# Mutational analysis of a minibinder against an ester cyclase

The starting design was a 67-residue, two-helix minibinder modelled against an ester cyclase from Nitrolancea hollandica Lb. All structures were computed, and effects on binding were judged from a model of the interface, without experimental measurement.

Target sequence: MSVEANMAIIQRRYQDLNRHDLDAAMTLLAPNFVFYAPGATEVTDASGWRRFFTMYYRAFPDLRFIEDQAFASGNNVALRWTAHGTQLNEFLSVPPTGKQITTLGIALFHIEGDKIAAEWLEFDQLGLVQQLGVILVRGRLASS

Starting design: MKRRRKRRREFEERILEVLKSQFRRSVKFKKALREIAANSDSDDEESAKDLLDWFERSMRGLAEFLE

This is the structural model for those sequences.
């Protein structure tokens, strides 16, 4: 599809995510969708994608994305985003802190037809856990 | 006291493994981003360079932390 059509798919994706409407967001995923989650050694699928966002929405019930900067080449889109949230439940064994976080990330998308066929997601995970008060000593972690 | 210390150690190991895995996977992610950037039109060239630079700085900081 055109660059404009592909960008509209991504805009709709983040509208759905900002409503925390995973059912709506999943209608944009192709039947053969593959997800390269942050730090994952293996690819997963739409159900893994749903589990990923469910975990984050649970920890950060007000999670919201801002699309900062995007560019496309053919059917591939790269997007830099900023996410805001407040940690109100356990996240990666970190007890709820009540802290507000801001984190930056990049999502890469491959579009086939009018659907997202692949997504690669990475973000500043070190910065995120530091904002939650996890004190990191070089090569080791110490919780406070 | 021992149960709390064990839980804390498991917590630290989990976070470290997530960070190590992110660093190991960063090469594939950078390759994918570069491919998109290389095939973008000239209007997007600066944006693509900025994203690549940001990602490389983030991964360098992570690598230094993990050493």
């Amino acid at each position: 599809m055109s660059v404009e059509a592909n960008m509209a798919i991504i805009q709709r994706r983040y509208q759905d995510l900002n409503r925390h409407d995973l059912d709506a967001a999943m209608t944009l995923l192709a039947p053969n969708f593959v997800f390269y989650a942050p730090g994952a050694t293996e690819v997963t699928d739409a159900s893994g994608w749903r589990r990923f966002f469910t975990m984050y929405y649970r920890a950060f019930p007000d999670l919201r994305f801002i699309e900062d900067q995007a560019f496309a080449s053919g059917n591939n889109v790269a997007l830099r985003w900023t996410a805001h949230g407040t940690q109100l439940n356990e996240f990666l064994s970190v007890p709820p802190t009540g802290k507000q976080i801001t984190t930056l990330g990049i999502a890469l998308f491959h579009i086939e037809g009018d659907k997202i066929a692949a997504e690669w997601l990475e973000f500043d995970q070190l910065g995120l856990v530091q904002q939650l008060g996890v004190i990191l000593v070089r090569g080791r972690l110490a919780s406070s | 006291m021992k149960r709390r210390r064990k839980r804390r150690r498991e917590f630290e190991e989990r976070i470290l493994e997530v960070l190590k895995s992110q660093f190991r996977r960063s090469v594939k992610f950078k390759k994918a981003l570069r491919e998109i950037a290389a095939n973008s039109d000239s209007d997007d060239e600066e944006s693509a360079k900025d994203l690549l630079d940001w990602f490389e700085r983030s991964m360098r900081g992570l690598a230094e932390f993990l050493e």

The binder's first helix ran from a largely hydrophobic target patch (Leu92, Val94, Val129 and Val134), past the Gly39 loop and Gln125, onto strands bearing Ile106, Leu108 and Trp120. Its second helix returned across the target's Phe71, Gln69 and Leu104 to reach Leu126 and Leu136.

Each round compared one binder mutation with the parent sequence, the best design up to that point. A mutation was carried forward only if it ranked better.

## Round 1. Q22L

Gln22, in the binder's first helix, hydrogen-bonded to the target's Glu122, Gln125 and Phe123 backbone. Replacing it with leucine was predicted to diminish binding. The variant could not be placed reliably on the target, probably because leucine left those polar groups without a partner.

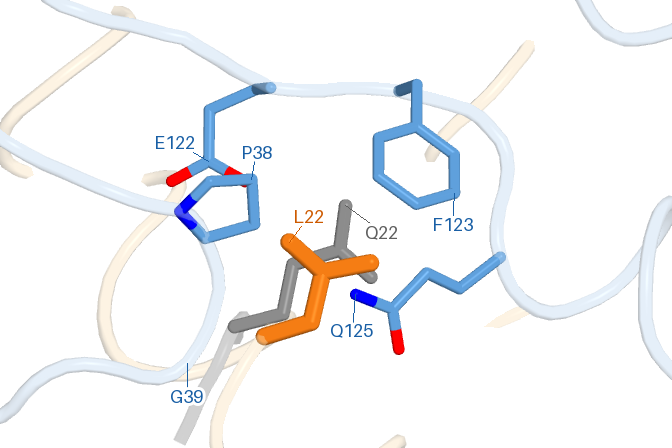
Q22L is shown near target Glu122, Phe123 and Gln125, with the old side chain gray, the new one orange and target residues blue. These views use one predicted model apiece and draw its polar contacts as dashes; the text follows the consensus of the predictions, so the two can differ.

## Round 2. A37R

Ala37, late in the first helix, lay against the target's Phe71. With arginine there, the design ranked worse. No dependable binding arrangement emerged, suggesting that a long, charged side chain was hard to accommodate so near the ring.

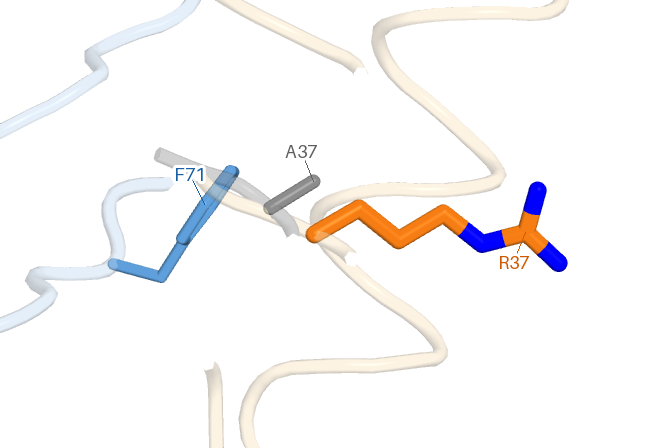
A37R is shown beside target Phe71.

## Round 3. G61R

Gly61, in the second helix, had no consistent contact with the target. Substituting arginine was predicted to boost binding greatly, and the variant became the parent sequence.

Arg61 formed a salt bridge with the target's Asp124. The binder's Leu51 also reached target Ala78, and Asp50 replaced Ser47 as the hydrogen-bond partner of target Gln69. The new charge pair was the likeliest cause, although removing a flexible glycine may also have steadied the helix.

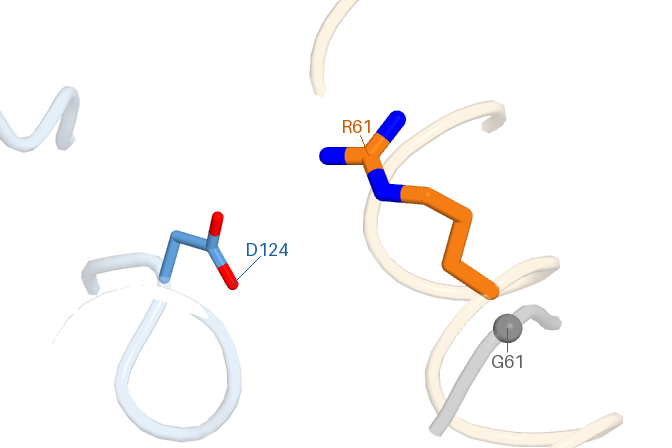
G61R is shown with target Asp124.

## Round 4. F29Y

Phe29, in the first helix, nestled among the target's Ile106, Leu108, Trp120 and Glu122. The change to tyrosine was predicted to be severely damaging. The model no longer settled on a convincing complex. Tyrosine adds only a hydroxyl, so this mostly nonpolar site seemed to lack either room or a partner for it.

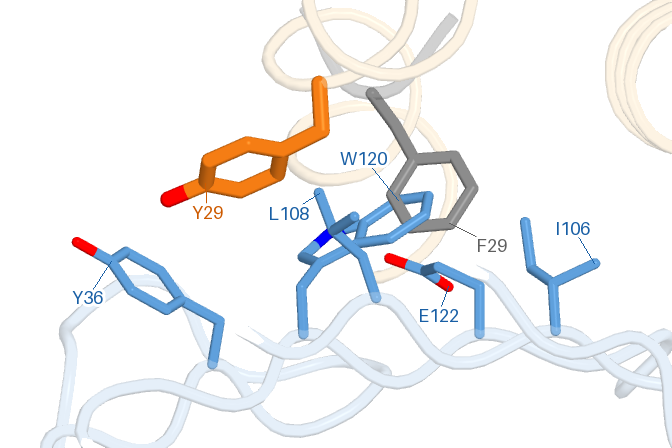
F29Y is shown among target Tyr36, Ile106, Leu108, Trp120 and Glu122.

## Round 5. L51F

From the second helix, Leu51 touched the target's Gln69, Phe71, Ala78, Arg80 and Ile106. A phenylalanine variant outperformed the parent sequence in silico and took its place.

Phe51 kept these neighbours and added target Leu79, presumably because a broad ring covered the strands more fully. The binder's Ser47 took back the Gln69 hydrogen bond from Asp50 and met target Phe71, while its Arg25 reached target Gly39.

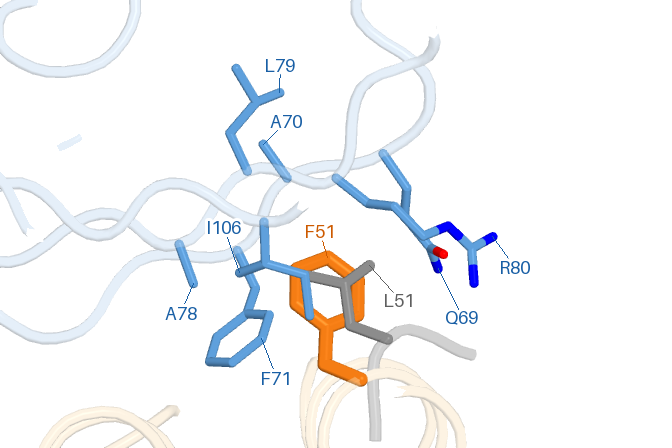
L51F is shown with target Gln69, Phe71, Ala78, Leu79, Arg80 and Ile106.

## Round 6. I36M

Ile36, in the first helix, rested on the target's Phe71, Asn76 and Leu108. Predicted affinity fell when it became methionine.

Met36 additionally reached target Ser73, Val77 and Ala78, but the binder's Leu33 shifted from Leu108 to Phe71. Wider contact may not have repaid that displacement or the cost of ordering a more flexible side chain.

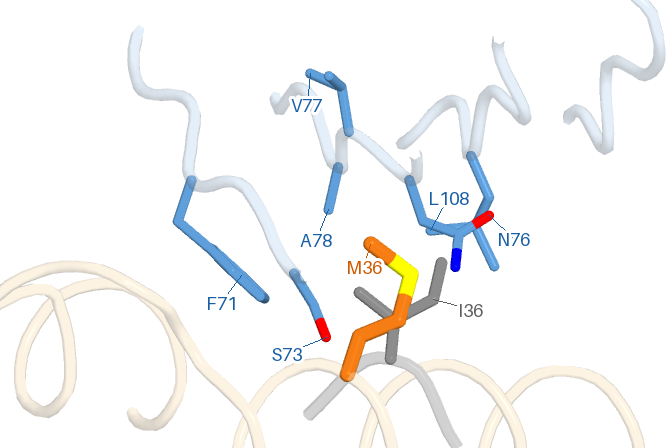
I36M is shown with target Phe71, Ser73, Asn76, Val77, Ala78 and Leu108.

## Round 7. F29Q

The binder's Phe29, now touching target Leu121 as well as Ile106, Leu108, Trp120 and Glu122, was changed to glutamine. The variant ranked far worse. Its position on the target was uncertain, as with tyrosine. Both results were consistent with a site that favored a wholly nonpolar side chain.

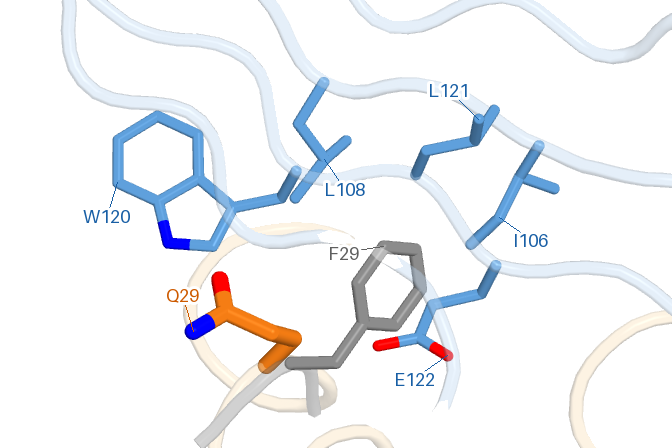
F29Q is shown among target Ile106, Leu108, Trp120, Leu121 and Glu122.

## Round 8. L66N

Leu66, near the binder's C-terminus, only grazed the target's Gly139. Asparagine at this position was predicted to diminish binding sharply.

Asn66 made no lasting target contact, and the binder's Arg25 lost touch with target Gly39. These small changes did not explain so large an effect. Asparagine may have weakened the end of the helix or its packing within the binder.

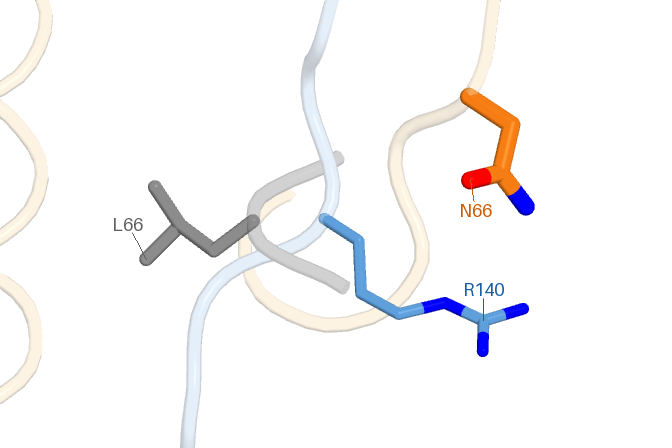
L66N is shown near target Arg140, with the old binder laid onto the new pose.

## Round 9. R14V

Arg14, in the first helix, leaned on the target's Leu92. Valine was predicted to be tolerated, with no clear change, so arginine stayed. Val14 maintained the contact, implying that a little hydrocarbon surface sufficed and the charge contributed little.

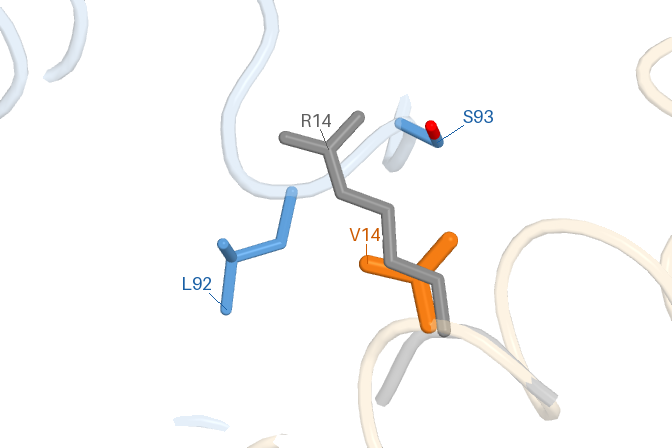
R14V is shown beside target Leu92 and Ser93.

## Round 10. L19K

Leu19, in the first helix, sat against Gln125 and Leu126 of a target helix. On mutation to lysine, predicted affinity fell steeply. No trustworthy pose was obtained, plausibly because a charged group was costly to bury against Leu126.

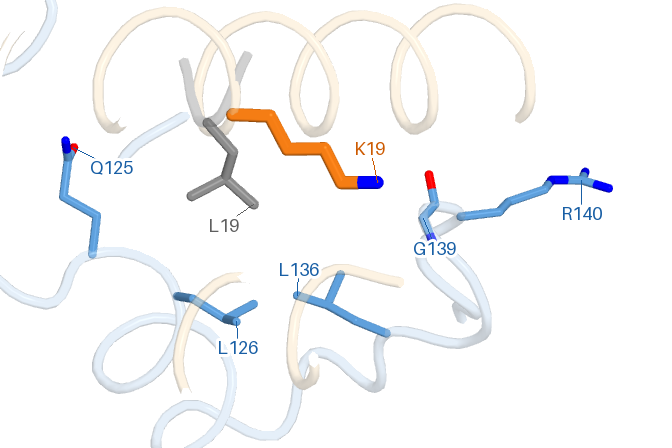
L19K is shown near target Gln125, Leu126 and Leu136, with the variant laid onto the earlier design's pose.

## Round 11. Q22M

The binder's Gln22, still hydrogen-bonded to target Glu122, Gln125 and the Phe123 backbone, was replaced by methionine. This variant underperformed by a wide margin in silico. Like the leucine variant, it had no well-defined placement. Methionine approximates glutamine in size, which pointed to the amide's hydrogen bonding as the missing feature.

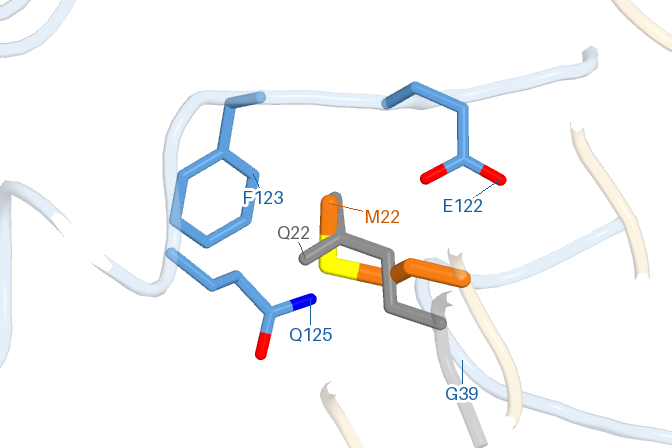
Q22M is shown with target Gly39, Glu122, Phe123 and Gln125.

## Round 12. A48I

Ala48, in the second helix, faced the target's Phe71. Introducing isoleucine was predicted to be damaging.

Ile48 still met the ring, but the binder's Asp44 and Ser47 no longer did, and its Phe55 moved from target Glu122 to Ile106. The added bulk probably pushed the helix away, a cost not offset by a new hydrogen bond from binder Ser40 to the target's Ala72 backbone.

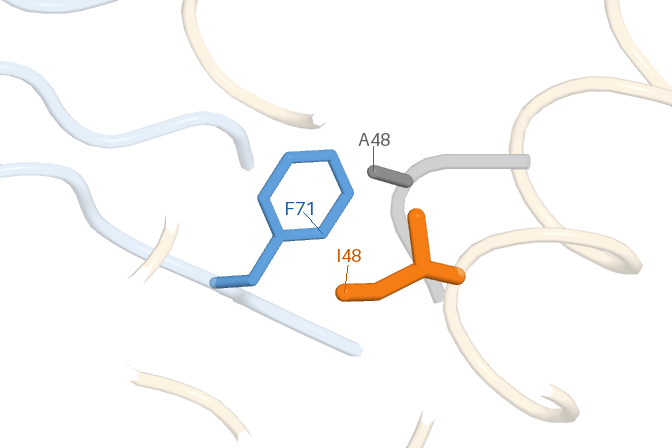
A48I is shown beside target Phe71.

## Round 13. D44E

Asp44, early in the second helix, also bordered the target's Phe71. Lengthening it to glutamate left predicted affinity essentially unchanged, and the mutation was not kept. Glu44 preserved both charge and contact, so this edge of the interface apparently had room for an extra methylene.

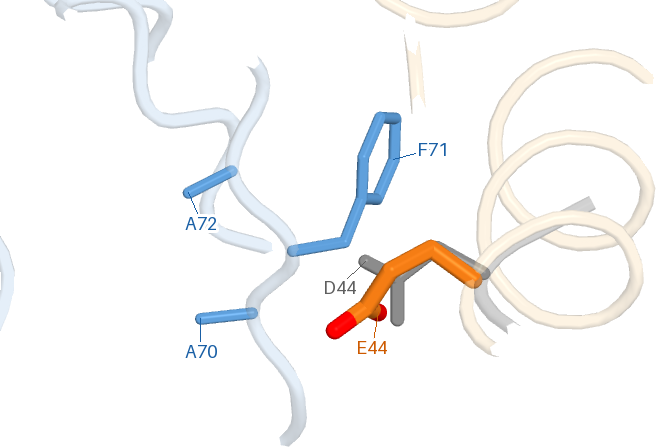
D44E is shown with target Ala70, Phe71 and Ala72.

## Round 14. S21E

Ser21, in the first helix, touched the target's Gly39 and hydrogen-bonded to its backbone. The glutamate variant ranked worse.

Glu21 contacted target Gly39 and Thr41 but lacked the hydrogen bond. The binder's Arg25 traded contacts with Gly39 and Ala40 for Trp120, and its Leu33 moved from Leu108 to Phe71. The larger, charged residue seemed to disturb the helix's fit against this loop.

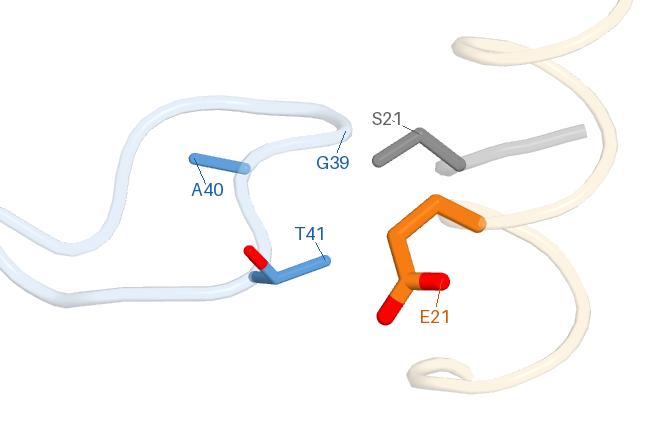
S21E is shown beside target Gly39, Ala40 and Thr41.

## Round 15. A48V

The binder's Ala48, opposite target Phe71, was changed to valine. The result underperformed the parent sequence in silico.

Val48 retained the ring contact, and the binder's Leu33 and Ile36 gained contacts with target Phe71 and Ala72, respectively. As with isoleucine, however, binder Asp44 and Ser47 lost Phe71, and Phe55 lost Glu122. Even a small branched residue appeared too bulky here.

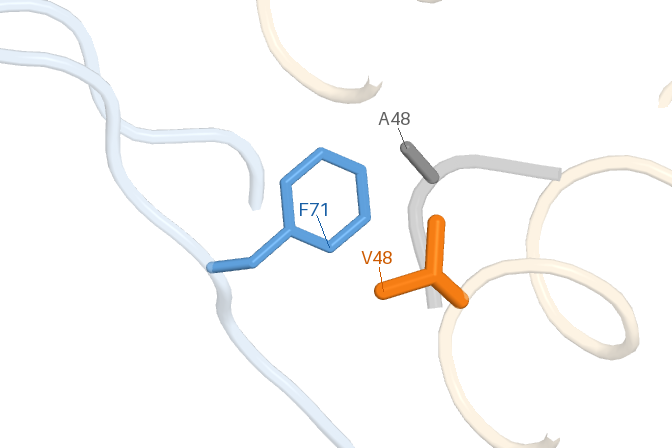
A48V is shown beside target Phe71.

## Round 16. F11T

Phe11, in the first helix, covered the target's Ser93, Val94 and Val134. With threonine instead, the design ranked about the same, so phenylalanine remained.

Thr11 gave up Val134 but kept Ser93 and Val94, adding a hydrogen bond to the Ser93 backbone, while the binder's Glu12 reached target Leu136. These gains may have balanced the loss of the ring.

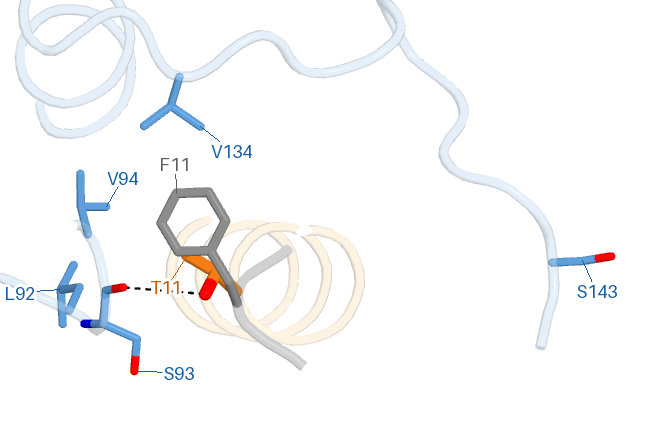
F11T is shown with target Leu92, Ser93, Val94 and Val134.

## Round 17. R25T

Arg25, in the first helix, lay along the target's Gly39, Ala40 and Thr41 and hydrogen-bonded to the Ala40 backbone. Threonine was predicted to be advantageous and entered the parent sequence.

Thr25 touched the same loop residues but bonded to the Gly39 backbone instead, and the binder's Lys28 gained a hydrogen bond to the target's Thr41 backbone. A compact polar side chain probably let the helix settle more snugly against the loop.

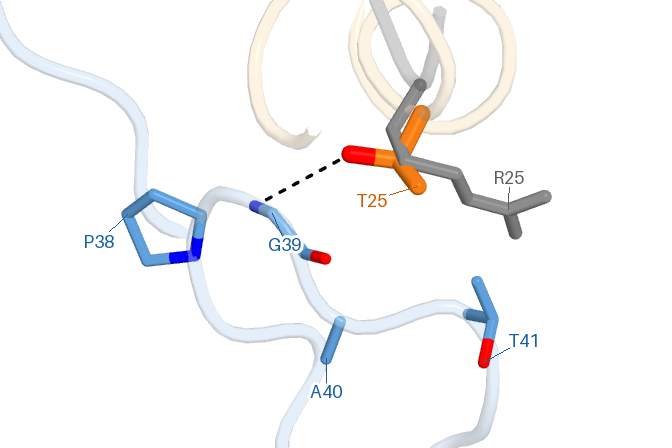
R25T is shown with target Pro38, Gly39, Ala40 and Thr41.

## Round 18. S26N

Ser26, in the first helix, made only glancing contact with the target's Glu122. Its mutation to asparagine was predicted to be highly damaging.

Asn26 was similarly marginal to the interface, but the binder's Thr25 and Lys28 lost their hydrogen bonds to the target loop, and its Val18 lost contact with target Leu92. The larger residue may have shifted the helix, acting indirectly.

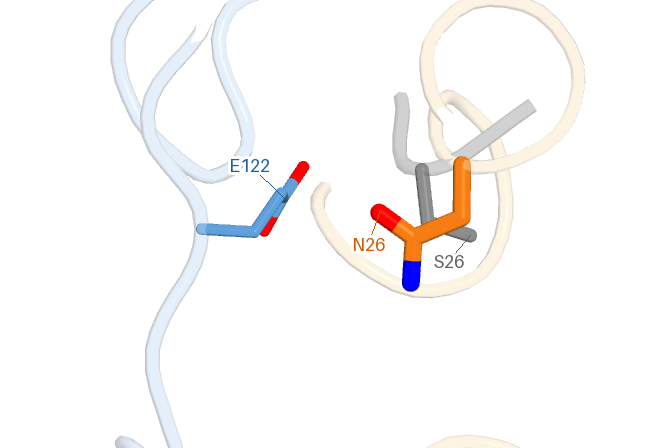
S26N is shown beside target Glu122.

## Round 19. F65V

Phe65, late in the second helix, contacted the target's Leu126 and Leu136. Valine was predicted to be neutral and was not adopted. Val65 reached both leucines, suggesting that a smaller hydrophobic group could serve as well as the ring.

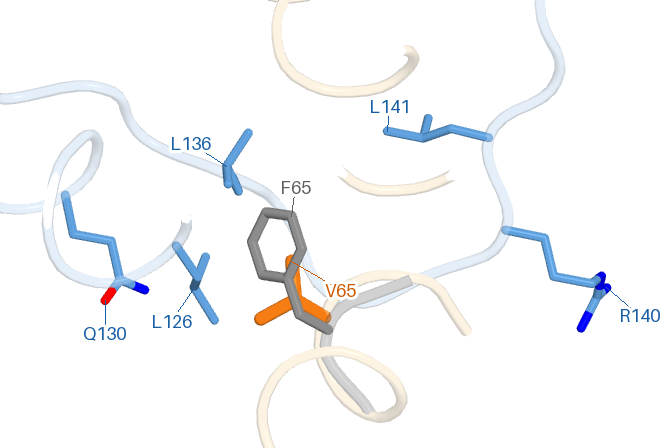
F65V is shown with target Leu126, Gln130, Leu136, Arg140 and Leu141.

## The resulting design and the target's preferences

The best design overall combined G61R, L51F and R25T. It ranked far better than the starting design, and its interface was predicted with confidence.

Final design: MKRRRKRRREFEERILEVLKSQFRTSVKFKKALREIAANSDSDDEESAKDFLDWFERSMRRLAEFLE

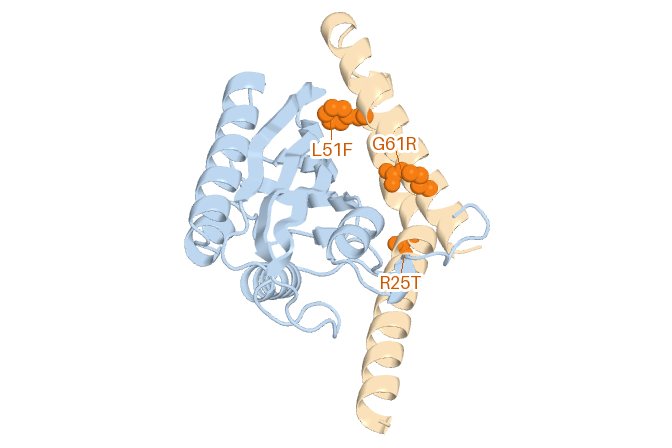
The final complex is shown with the target pale blue, the binder pale orange and side chains that differ from the start as orange spheres.

The predictions favored a nonpolar core, with phenylalanine at binder positions 29 and 51 over the target's strands, isoleucine at 36 against Phe71 and Leu108, and leucine at 19 against Leu126. Around this core they favored well-matched polar residues: glutamine at 22 for target Glu122, Phe123 and Gln125, arginine at 61 for Asp124, and serine at 21 and threonine at 25 for the Gly39 loop.

They disfavored added polarity at binder positions 19 and 29, nonpolar replacements at 22, and a longer, flexible chain at 36. Alanine at 37 and 48, beside target Phe71, and serine at 26 each ranked above the larger residues tried. Leu66 was also preferred to asparagine despite its scant target contact. Positions 11, 14, 44 and 65 each tolerated the one substitution examined, making them the likeliest places to vary the binder without reducing predicted affinity.